Editing a helical minibinder against an HTH psq-type domain

The binder covers a loop of the target, an HTH psq-type domain-containing protein, along with parts of the nearby helices. This surface mixes basic side chains, glycines, glutamines and hydrophobic groups, and the 89-residue minibinder meets it with its first two helices.

Target sequence: MANRRPSHALTFNDAIEICELYLAGEFQNRIAAKFDVNPGRVSEVIKGRKFIGAMQQAIAKKQS

Starting binder: HLLKKKKRAKKILKQLEKFLKQMKEIFDENEEDFIEEYGDEAIEQLEESNEKNLSFFLQQAKDDPELRKEVKKRFKEVLEIMKEKIKNQ

In silico complex, binder last:
Amino acid sequence: MANRRPSHALTFNDAIEICELYLAGEFQNRIAAKFDVNPGRVSEVIKGRKFIGAMQQAIAKKQS
Amino acid sequence: HLLKKKKRAKKILKQLEKFLKQMKEIFDENEEDFIEEYGDEAIEQLEESNEKNLSFFLQQAKDDPELRKEVKKRFKEVLEIMKEKIKNQ
């Protein structure tokens, strides 16, 4: 059974959570620690280079 | 009530328009990095992201078949635009 432990296996739902935390003002290095990934991975998600649309979903949820 | 359903559909379509516009703008600004990151898998990654984003809006469309059809149509249109840009690189 795969734990959600591998630092390389972010999911789209993880990406949405990353964006929600960023929009709430959390520091990227703390977000990276929470998901056990390098801060560069967090930056890529926030910039939209990975999981295209995750930031827009986080924004839409905050505005609903 | 039909008025409430019509207002909800109009609100969802407005949100969808903004969502797709922003998503396409971000893709256009990051296209080279996206292609470099994914290589031959870039089309598959666009399709996977499209499924996740489509599902988000289909949940909001509930049991409104006309709205669901329109949501699917607009996502397909944007996906094809992005795929064509990758093919033209």

All structures and outcomes here are computed, not measured: each effect comes from comparing how a structure prediction model rates the interfaces. Every trial edits the binder and is judged against the parent, the best design up to that point.

1. What does S49M+K52S do? On binder helix 2, Ser49 grazes the target's Phe12, Phe51 and Ile52, while Lys52 rests on target Phe12 and makes a backbone hydrogen bond with target Gln57. Result: Predicted affinity falls, and the parent stays. Met49 reaches target Phe12 and Ile52, and Ser52 keeps both partners, but binder Phe19 and Met23 lose contact with target Gln57 and Gly53, respectively. Helix 1 may sit less snugly.

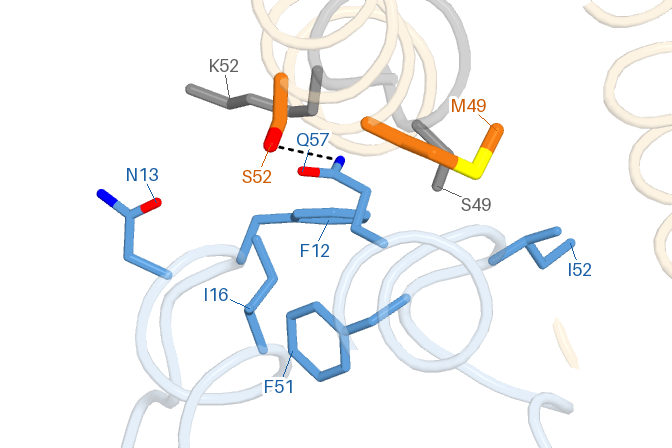
S49M+K52S near target Phe12, Phe51, Ile52 and Gln57, with old side chains gray, new ones orange and target residues blue. Only one of the repeated predictions is pictured each time, with dashes for its possible hydrogen bonds; the text goes by what most predictions agree on, which may be fewer bonds.

2. How does F19D+E37D+Y38F+K52Q fare? Binder Phe19 covers target Gly53, Gln56 and Gln57; Glu37 forms a salt bridge with target Lys50; Tyr38 skims the target loop; Lys52 meets target Phe12 and Gln57. Result: A large predicted loss follows, with no reliable binding mode. Putting a charge where an aromatic ring covered the target is one plausible cause.

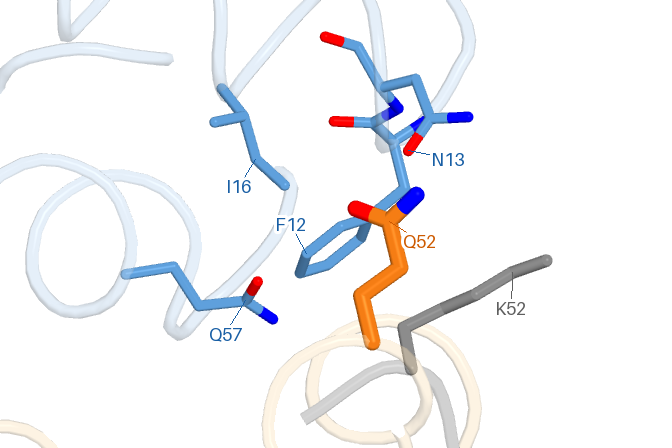
K52Q laid onto the parent's pose, near target Phe12 and Gln57.

3. What about F19Q+M23L+I26N+F56I? Binder Phe19, Met23 and Ile26 line helix 1, between them touching target Gly48, Ile52, Gly53, Gln56 and Gln57. Binder Phe56 lies against target Gln57, Ala60 and Lys61. Result: The variant badly underperforms in silico and cannot be placed with confidence. Removing both rings probably strips away too much hydrophobic surface.

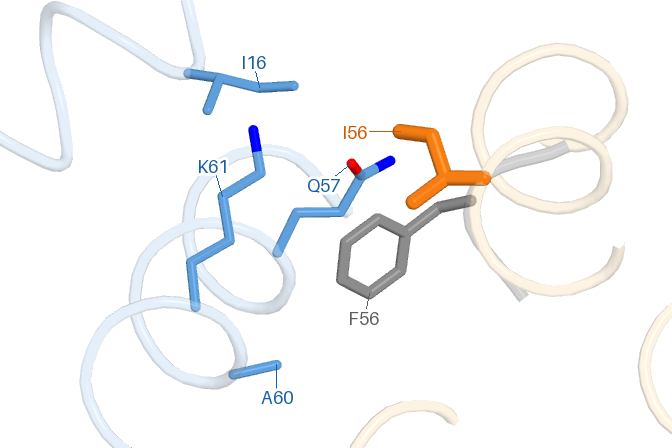
F56I overlaid on the parent's pose, beside target Gln57, Ala60 and Lys61.

4. What happens with Q22S+F34V? Both sit on binder helix 1, Gln22 against target Gln56 and Phe34 against target Ile52. Result: Predicted affinity rises sharply, and this becomes the parent. Ser22 hydrogen-bonds to target Gln56, Val34 touches target Arg49, and binder Tyr38 settles on target Lys50 as Glu37 loses its salt bridge there. The short hydroxyl side chain may suit the glutamine's amide, though the two edits' shares are unknown.

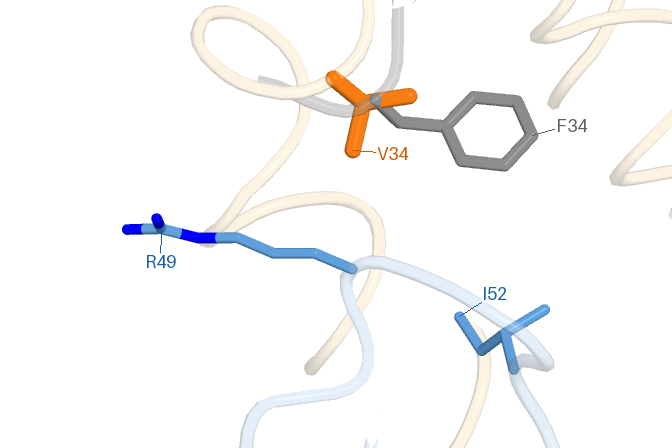
F34V with target Arg49 and Ile52.

5. What follows from F27L+Y38W? Binder Phe27 only brushes target Ile52, while Tyr38 hydrogen-bonds to target Glu44 and leans on target Lys50. Result: The pair is predicted to be strongly deleterious, and no dependable pose emerges. Tryptophan lacks tyrosine's hydroxyl and needs more room, while the smaller leucine might loosen the binder's own packing.

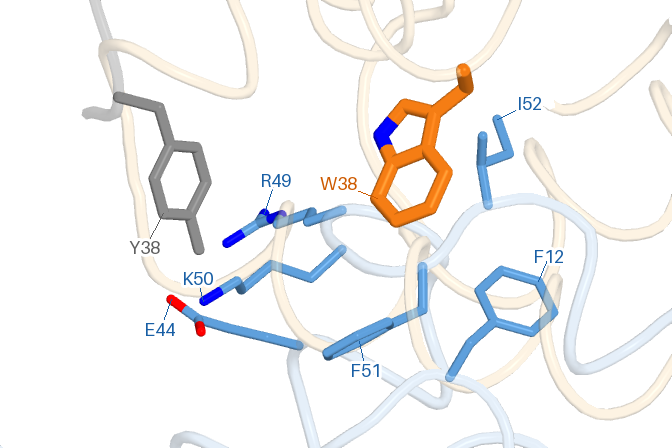
Y38W placed on the parent's pose, near target Glu44, Arg49 and Lys50.

6. How does E25K+I26T compare? Binder Glu25 has no lasting target contact, and its neighbor Ile26 touches target Gly48 and Ile52. Result: It brings a predicted gain and is carried forward. Thr26 keeps both contacts and adds a hydrogen bond to target Gln56, against which binder Ser22 now also nestles. Threonine, branched like isoleucine but bearing a hydroxyl, is the likelier contributor, since Lys25 has no steady partner either.

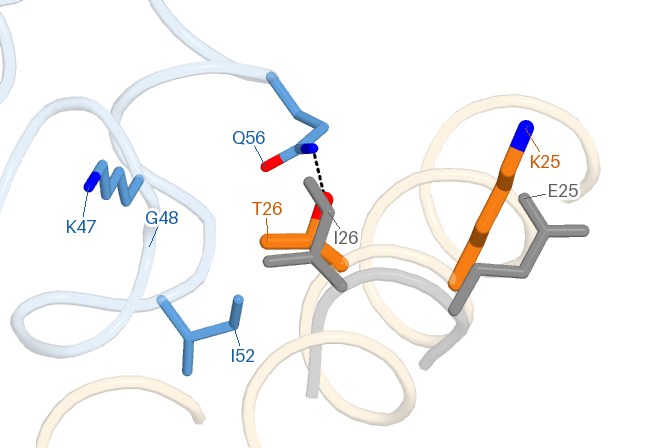
E25K+I26T with target Gly48, Ile52 and Gln56.

7. What is the effect of K18N+S49Q? Binder Lys18, on helix 1, holds no steady contact, and Ser49 now rests on target Ile52. Result: Predicted affinity falls steeply. Asn18 just reaches target Gln63, and Gln49 touches target Ile52 without gaining a hydrogen bond. Binder Thr26 and Tyr38 lose target Ile52 and Lys50, respectively, which suggests a poorer fit along the loop but does not show which edit causes it.

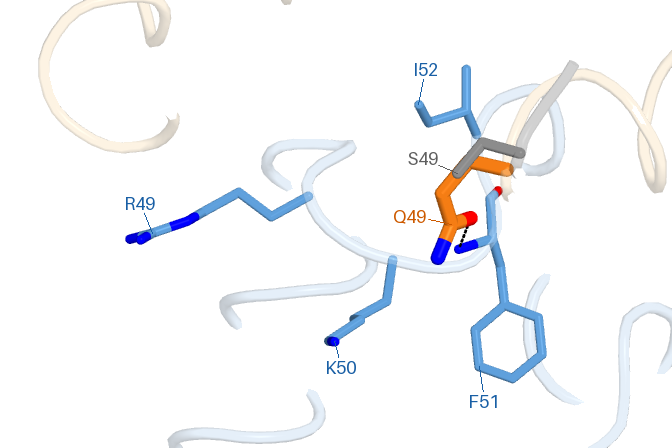
S49Q near target Lys50, Phe51 and Ile52, with the old binder laid onto the new pose.

8. Where does T26W+S49L lead? Binder Thr26 touches target Gly48 and Ile52 and hydrogen-bonds to target Gln56; Ser49 also borders target Ile52. Result: The predicted loss is large. Trp26 bonds to the backbone of target Arg49, and Leu49 meets target Phe12, Phe51 and Ile52, but the binder shifts and both Ser22 and position 26 give up target Gln56. The added bulk seems to displace useful polar contacts.

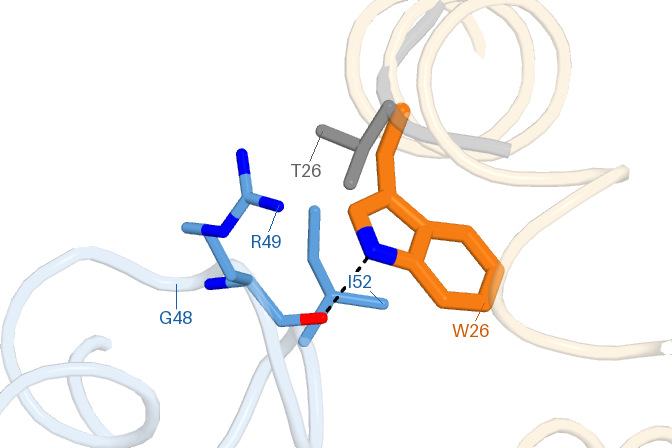
T26W near target Gly48, Arg49 and Ile52, with the old binder superposed on the new pose.

9. What comes of F27W+L46R+S49L+F56Y? Binder Phe27 and Leu46 lightly touch target Ile52, Ser49 sits against it, and Phe56 covers target Gln57, Ala60 and Lys61. Result: The design underperforms by a wide margin in silico, with no trustworthy placement. Every side chain grows and one gains a charge, so crowding around target Ile52 is a reasonable guess.

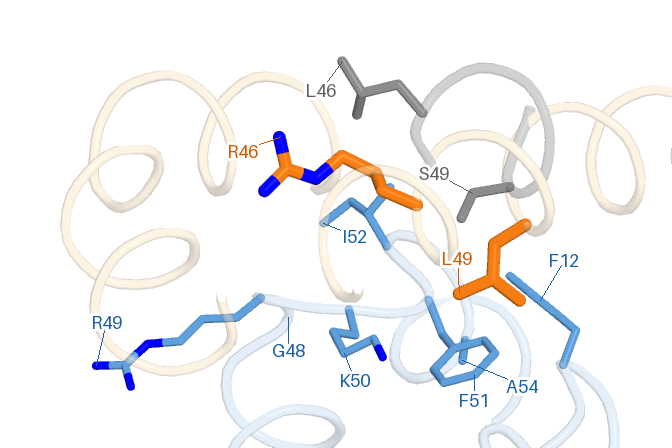
L46R+S49L laid onto the parent's pose, near target Phe12, Phe51 and Ile52.

10. How does F19I+F56L perform? Binder Phe19 spans target Gly53, Gln56 and Gln57, and Phe56 spans target Gln57, Ala60 and Lys61. Result: Predicted affinity falls a long way. Ile19 retains only target Gln56, while Leu56 meets target Phe12 and Gln57 but leaves Ala60 and Lys61. Binder Lys52 also loses its backbone hydrogen bond. Although hydrophobic, the replacements apparently cannot cover this helix as the broad rings do.

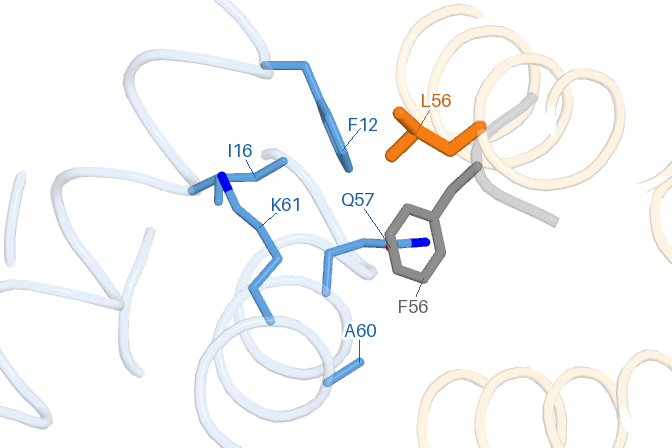
F56L with target Phe12, Gln57, Ala60 and Lys61.

11. What does D33E+S49N+N53S+F56K bring? Binder Asp33 forms a salt bridge with target Arg49, and Ser49 touches target Ile52. Binder Asn53 hydrogen-bonds to the target's Ile52 backbone and Gln57, and Phe56 lies on the adjoining target helix. Result: The set is predicted to be highly deleterious and yields no credible pose. Serine may be too short to bridge both partners, and Lys56 would bring positive charge near target Lys61.

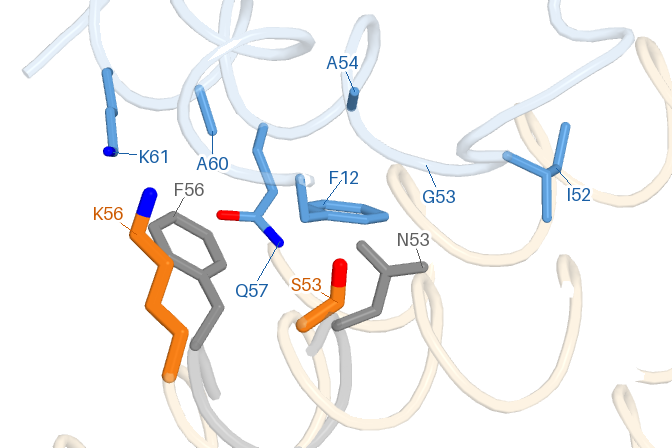
N53S+F56K overlaid on the parent's pose, near target Ile52, Gln57 and Lys61.

12. And N53E+F56H? Binder Asn53 sits over target Gly53, bonding to target Ile52 and Gln57, while Phe56 contacts target Gln57, Ala60 and Lys61. Result: There is a heavy predicted loss, and the binder's position is uncertain. Glutamate cannot donate hydrogen bonds as asparagine does, and histidine is smaller and more polar than phenylalanine; either could matter.

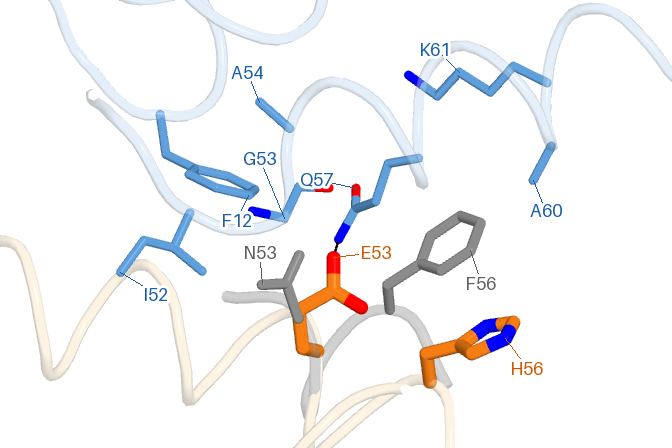
N53E+F56H with target Ile52, Gly53, Gln57 and Ala60.

13. What is the outcome of M23F+T26S+E37R+Y38R? On binder helix 1, Met23 covers target Ile52 and Gly53, Thr26 meets target Gly48, Ile52 and Gln56, Glu37 lies near the like-charged target Glu44, and Tyr38 leans on target Lys50. Result: Predicted affinity falls drastically, without a convincing pose. The two arginines may be repelled by target Arg49 and Lys50, and a rigid ring may not fit where methionine did.

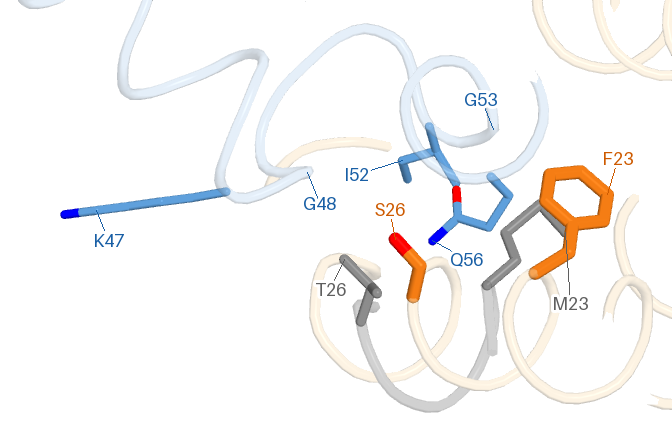
M23F+T26S with target Gly48, Ile52, Gly53 and Gln56.

14. How does V34F+E37D+S49Q+R68K turn out? Binder Val34 touches target Arg49, Glu37 is near target Glu44, and Ser49 touches target Ile52. Arg68, on binder helix 3, has no steady contact. Result: This outperforms the parent in silico and replaces it. Gln49 hydrogen-bonds to the backbone of target Lys50 and Ile52 and rests on target Phe12 and Phe51. The restored Phe34 covers target Lys50 and Ile52, and Asp37 takes over the salt bridge to target Arg49 from binder Asp33. Binder Tyr38 also bonds to the target's Lys50 backbone, while Lys68 stays out of contact. Gln49 made no such bonds in trial 7, so its value probably depends on the accompanying residues.

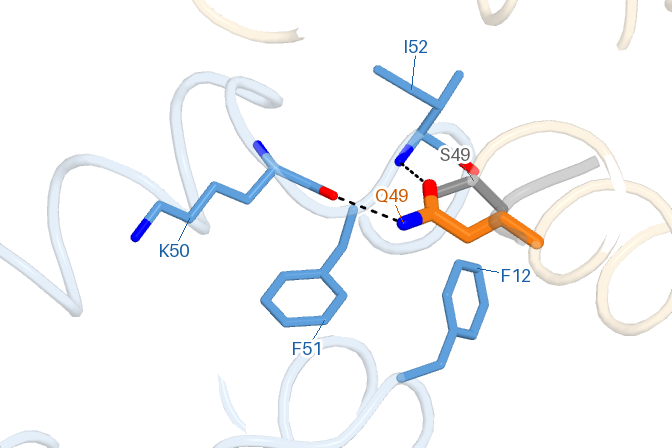
S49Q with target Phe12, Lys50, Phe51 and Ile52.

15. What happens under T26S+F27I+F34Y+F56M? Binder Thr26 meets target Gly48 and Gln56, Phe27 and Phe34 both touch target Ile52, and Phe56 covers target Gln57, Ala60 and Lys61. Result: A large predicted loss accompanies a shift in pose. Ser26 bonds to the target's Arg49 backbone instead of Gln56, Ile27 loses contact, Tyr34 only grazes target Phe51, and Met56 leaves target Ala60 and Lys61. Replacing these phenylalanines together probably unseats the binder.

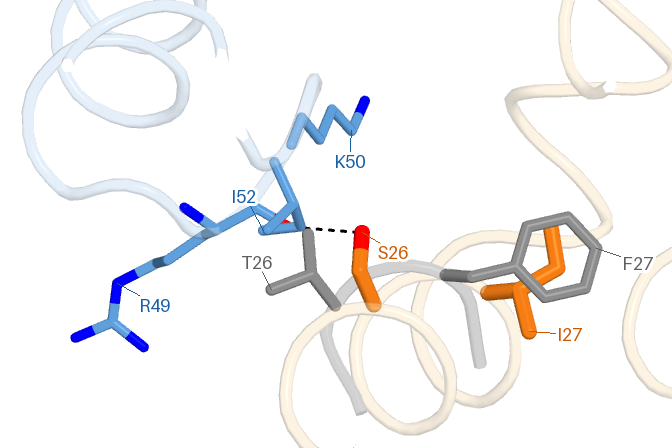
T26S+F27I near target Arg49, Lys50 and Ile52, with the old binder laid onto the new pose.

16. What does S22R+Q49M change? Binder Ser22 hydrogen-bonds to target Gln56, and Gln49 to the backbone of target Lys50 and Ile52. Result: Predicted affinity falls. Arg22 still touches target Gln56, but neither it nor binder Thr26 bonds there. Met49 contacts target Phe12, Phe51 and Ile52, yet has no amide for the backbone. Nonpolar contact seems not to repay the missing hydrogen bonds.

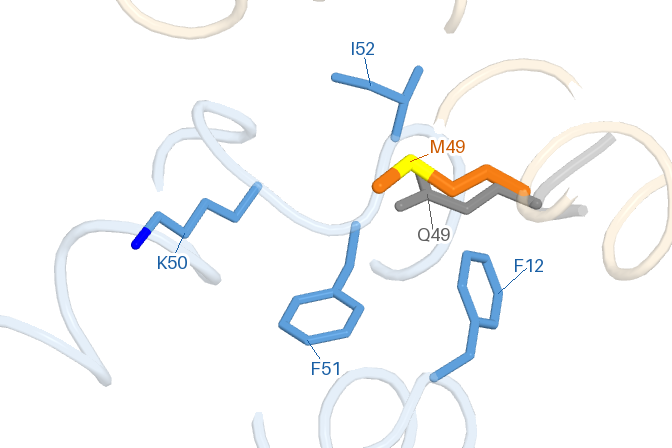
Q49M with target Phe12, Lys50, Phe51 and Ile52.

17. How does S22N+N30W+D37K+F56N fare? Binder Ser22 bonds to target Gln56, Asn30 bonds to the target's Lys47 backbone beside Gly48 and Arg49, Asp37 pairs with target Arg49, and Phe56 covers target Gln57, Ala60 and Lys61. Result: The edits are predicted to be severely deleterious, leaving no reliable complex. Charge reversal beside an arginine, bulk against the loop and the lost ring are all possible causes.

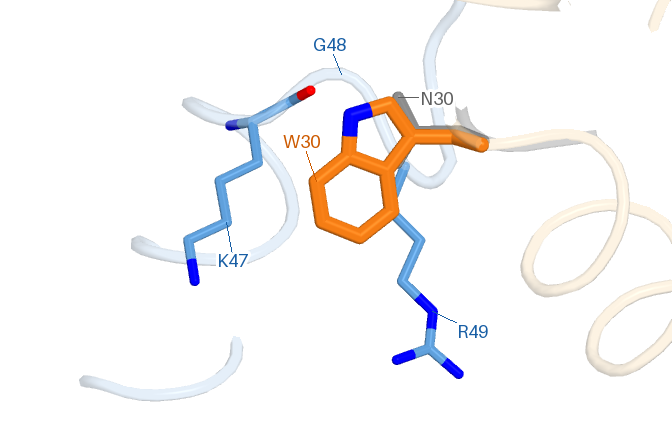
N30W placed on the parent's pose, beside target Lys47, Gly48 and Arg49.

18. What results from K52R+N53L? Binder Lys52 touches target Phe12 and has a backbone hydrogen bond with target Gln57; Asn53 bonds to the target's Ile52 backbone and Gln57. Result: The variant markedly underperforms in silico. Arg52 keeps only target Phe12, Leu53 touches target Phe12, Gly53 and Gln57 without hydrogen bonds, and binder Met23 loses target Ile52 and Gly53. Leucine resembles asparagine in size, so the missing amide is a likely factor.

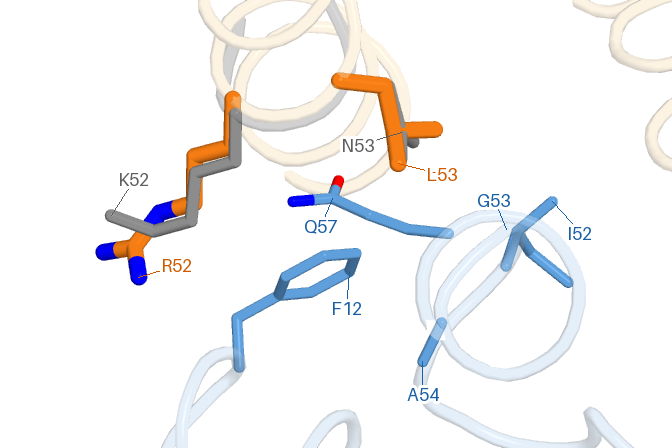
K52R+N53L with target Phe12, Ile52, Gly53 and Gln57.

The best design overall is that of trial 14, with a confidently modelled interface and a large predicted gain over the start. It carries Q22S+E25K+I26T+E37D+S49Q+R68K, position 34 having returned to phenylalanine.

Final binder: HLLKKKKRAKKILKQLEKFLKSMKKTFDENEEDFIEDYGDEAIEQLEEQNEKNLSFFLQQAKDDPELKKEVKKRFKEVLEIMKEKIKNQ

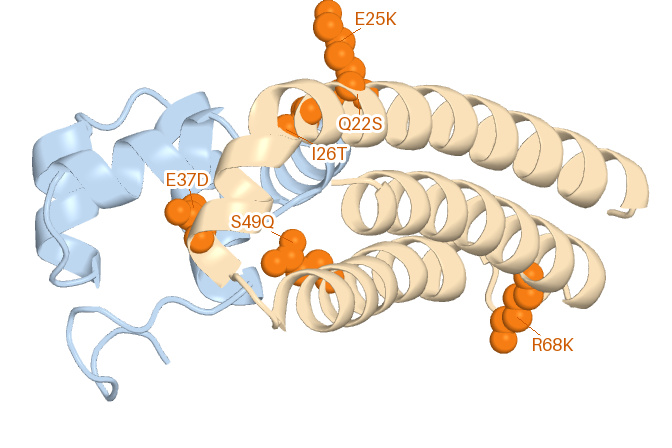
The whole final complex, with the target pale blue, the binder pale orange and side chains that differ from the start as orange spheres.

What does this target want from a binder? Because every trial combines edits, the preferences for single positions are inferences. The predictions favor phenylalanines at binder positions 19 and 56 over the target helix bearing Gln56, Gln57, Ala60 and Lys61, with Met23 and Phe27 against target Ile52. Binder position 34 appears in improved designs as both valine and phenylalanine.

Around that hydrophobic contact, they favor well-placed polar groups: small hydroxyl side chains, binder Ser22 and Thr26, for target Gln56, and binder Asn30, Tyr38, Asn53 and, in the final setting, Gln49 for the target's exposed backbone from Lys47 to Ile52. An acidic binder side chain at 33 or 37 suits target Arg49. They disfavor combinations that replace the rings at binder positions 19 and 56, put tryptophan against the loop, bring positive charge toward target Arg49 and Lys50, or trade the amides at binder positions 49 and 53 for nonpolar side chains.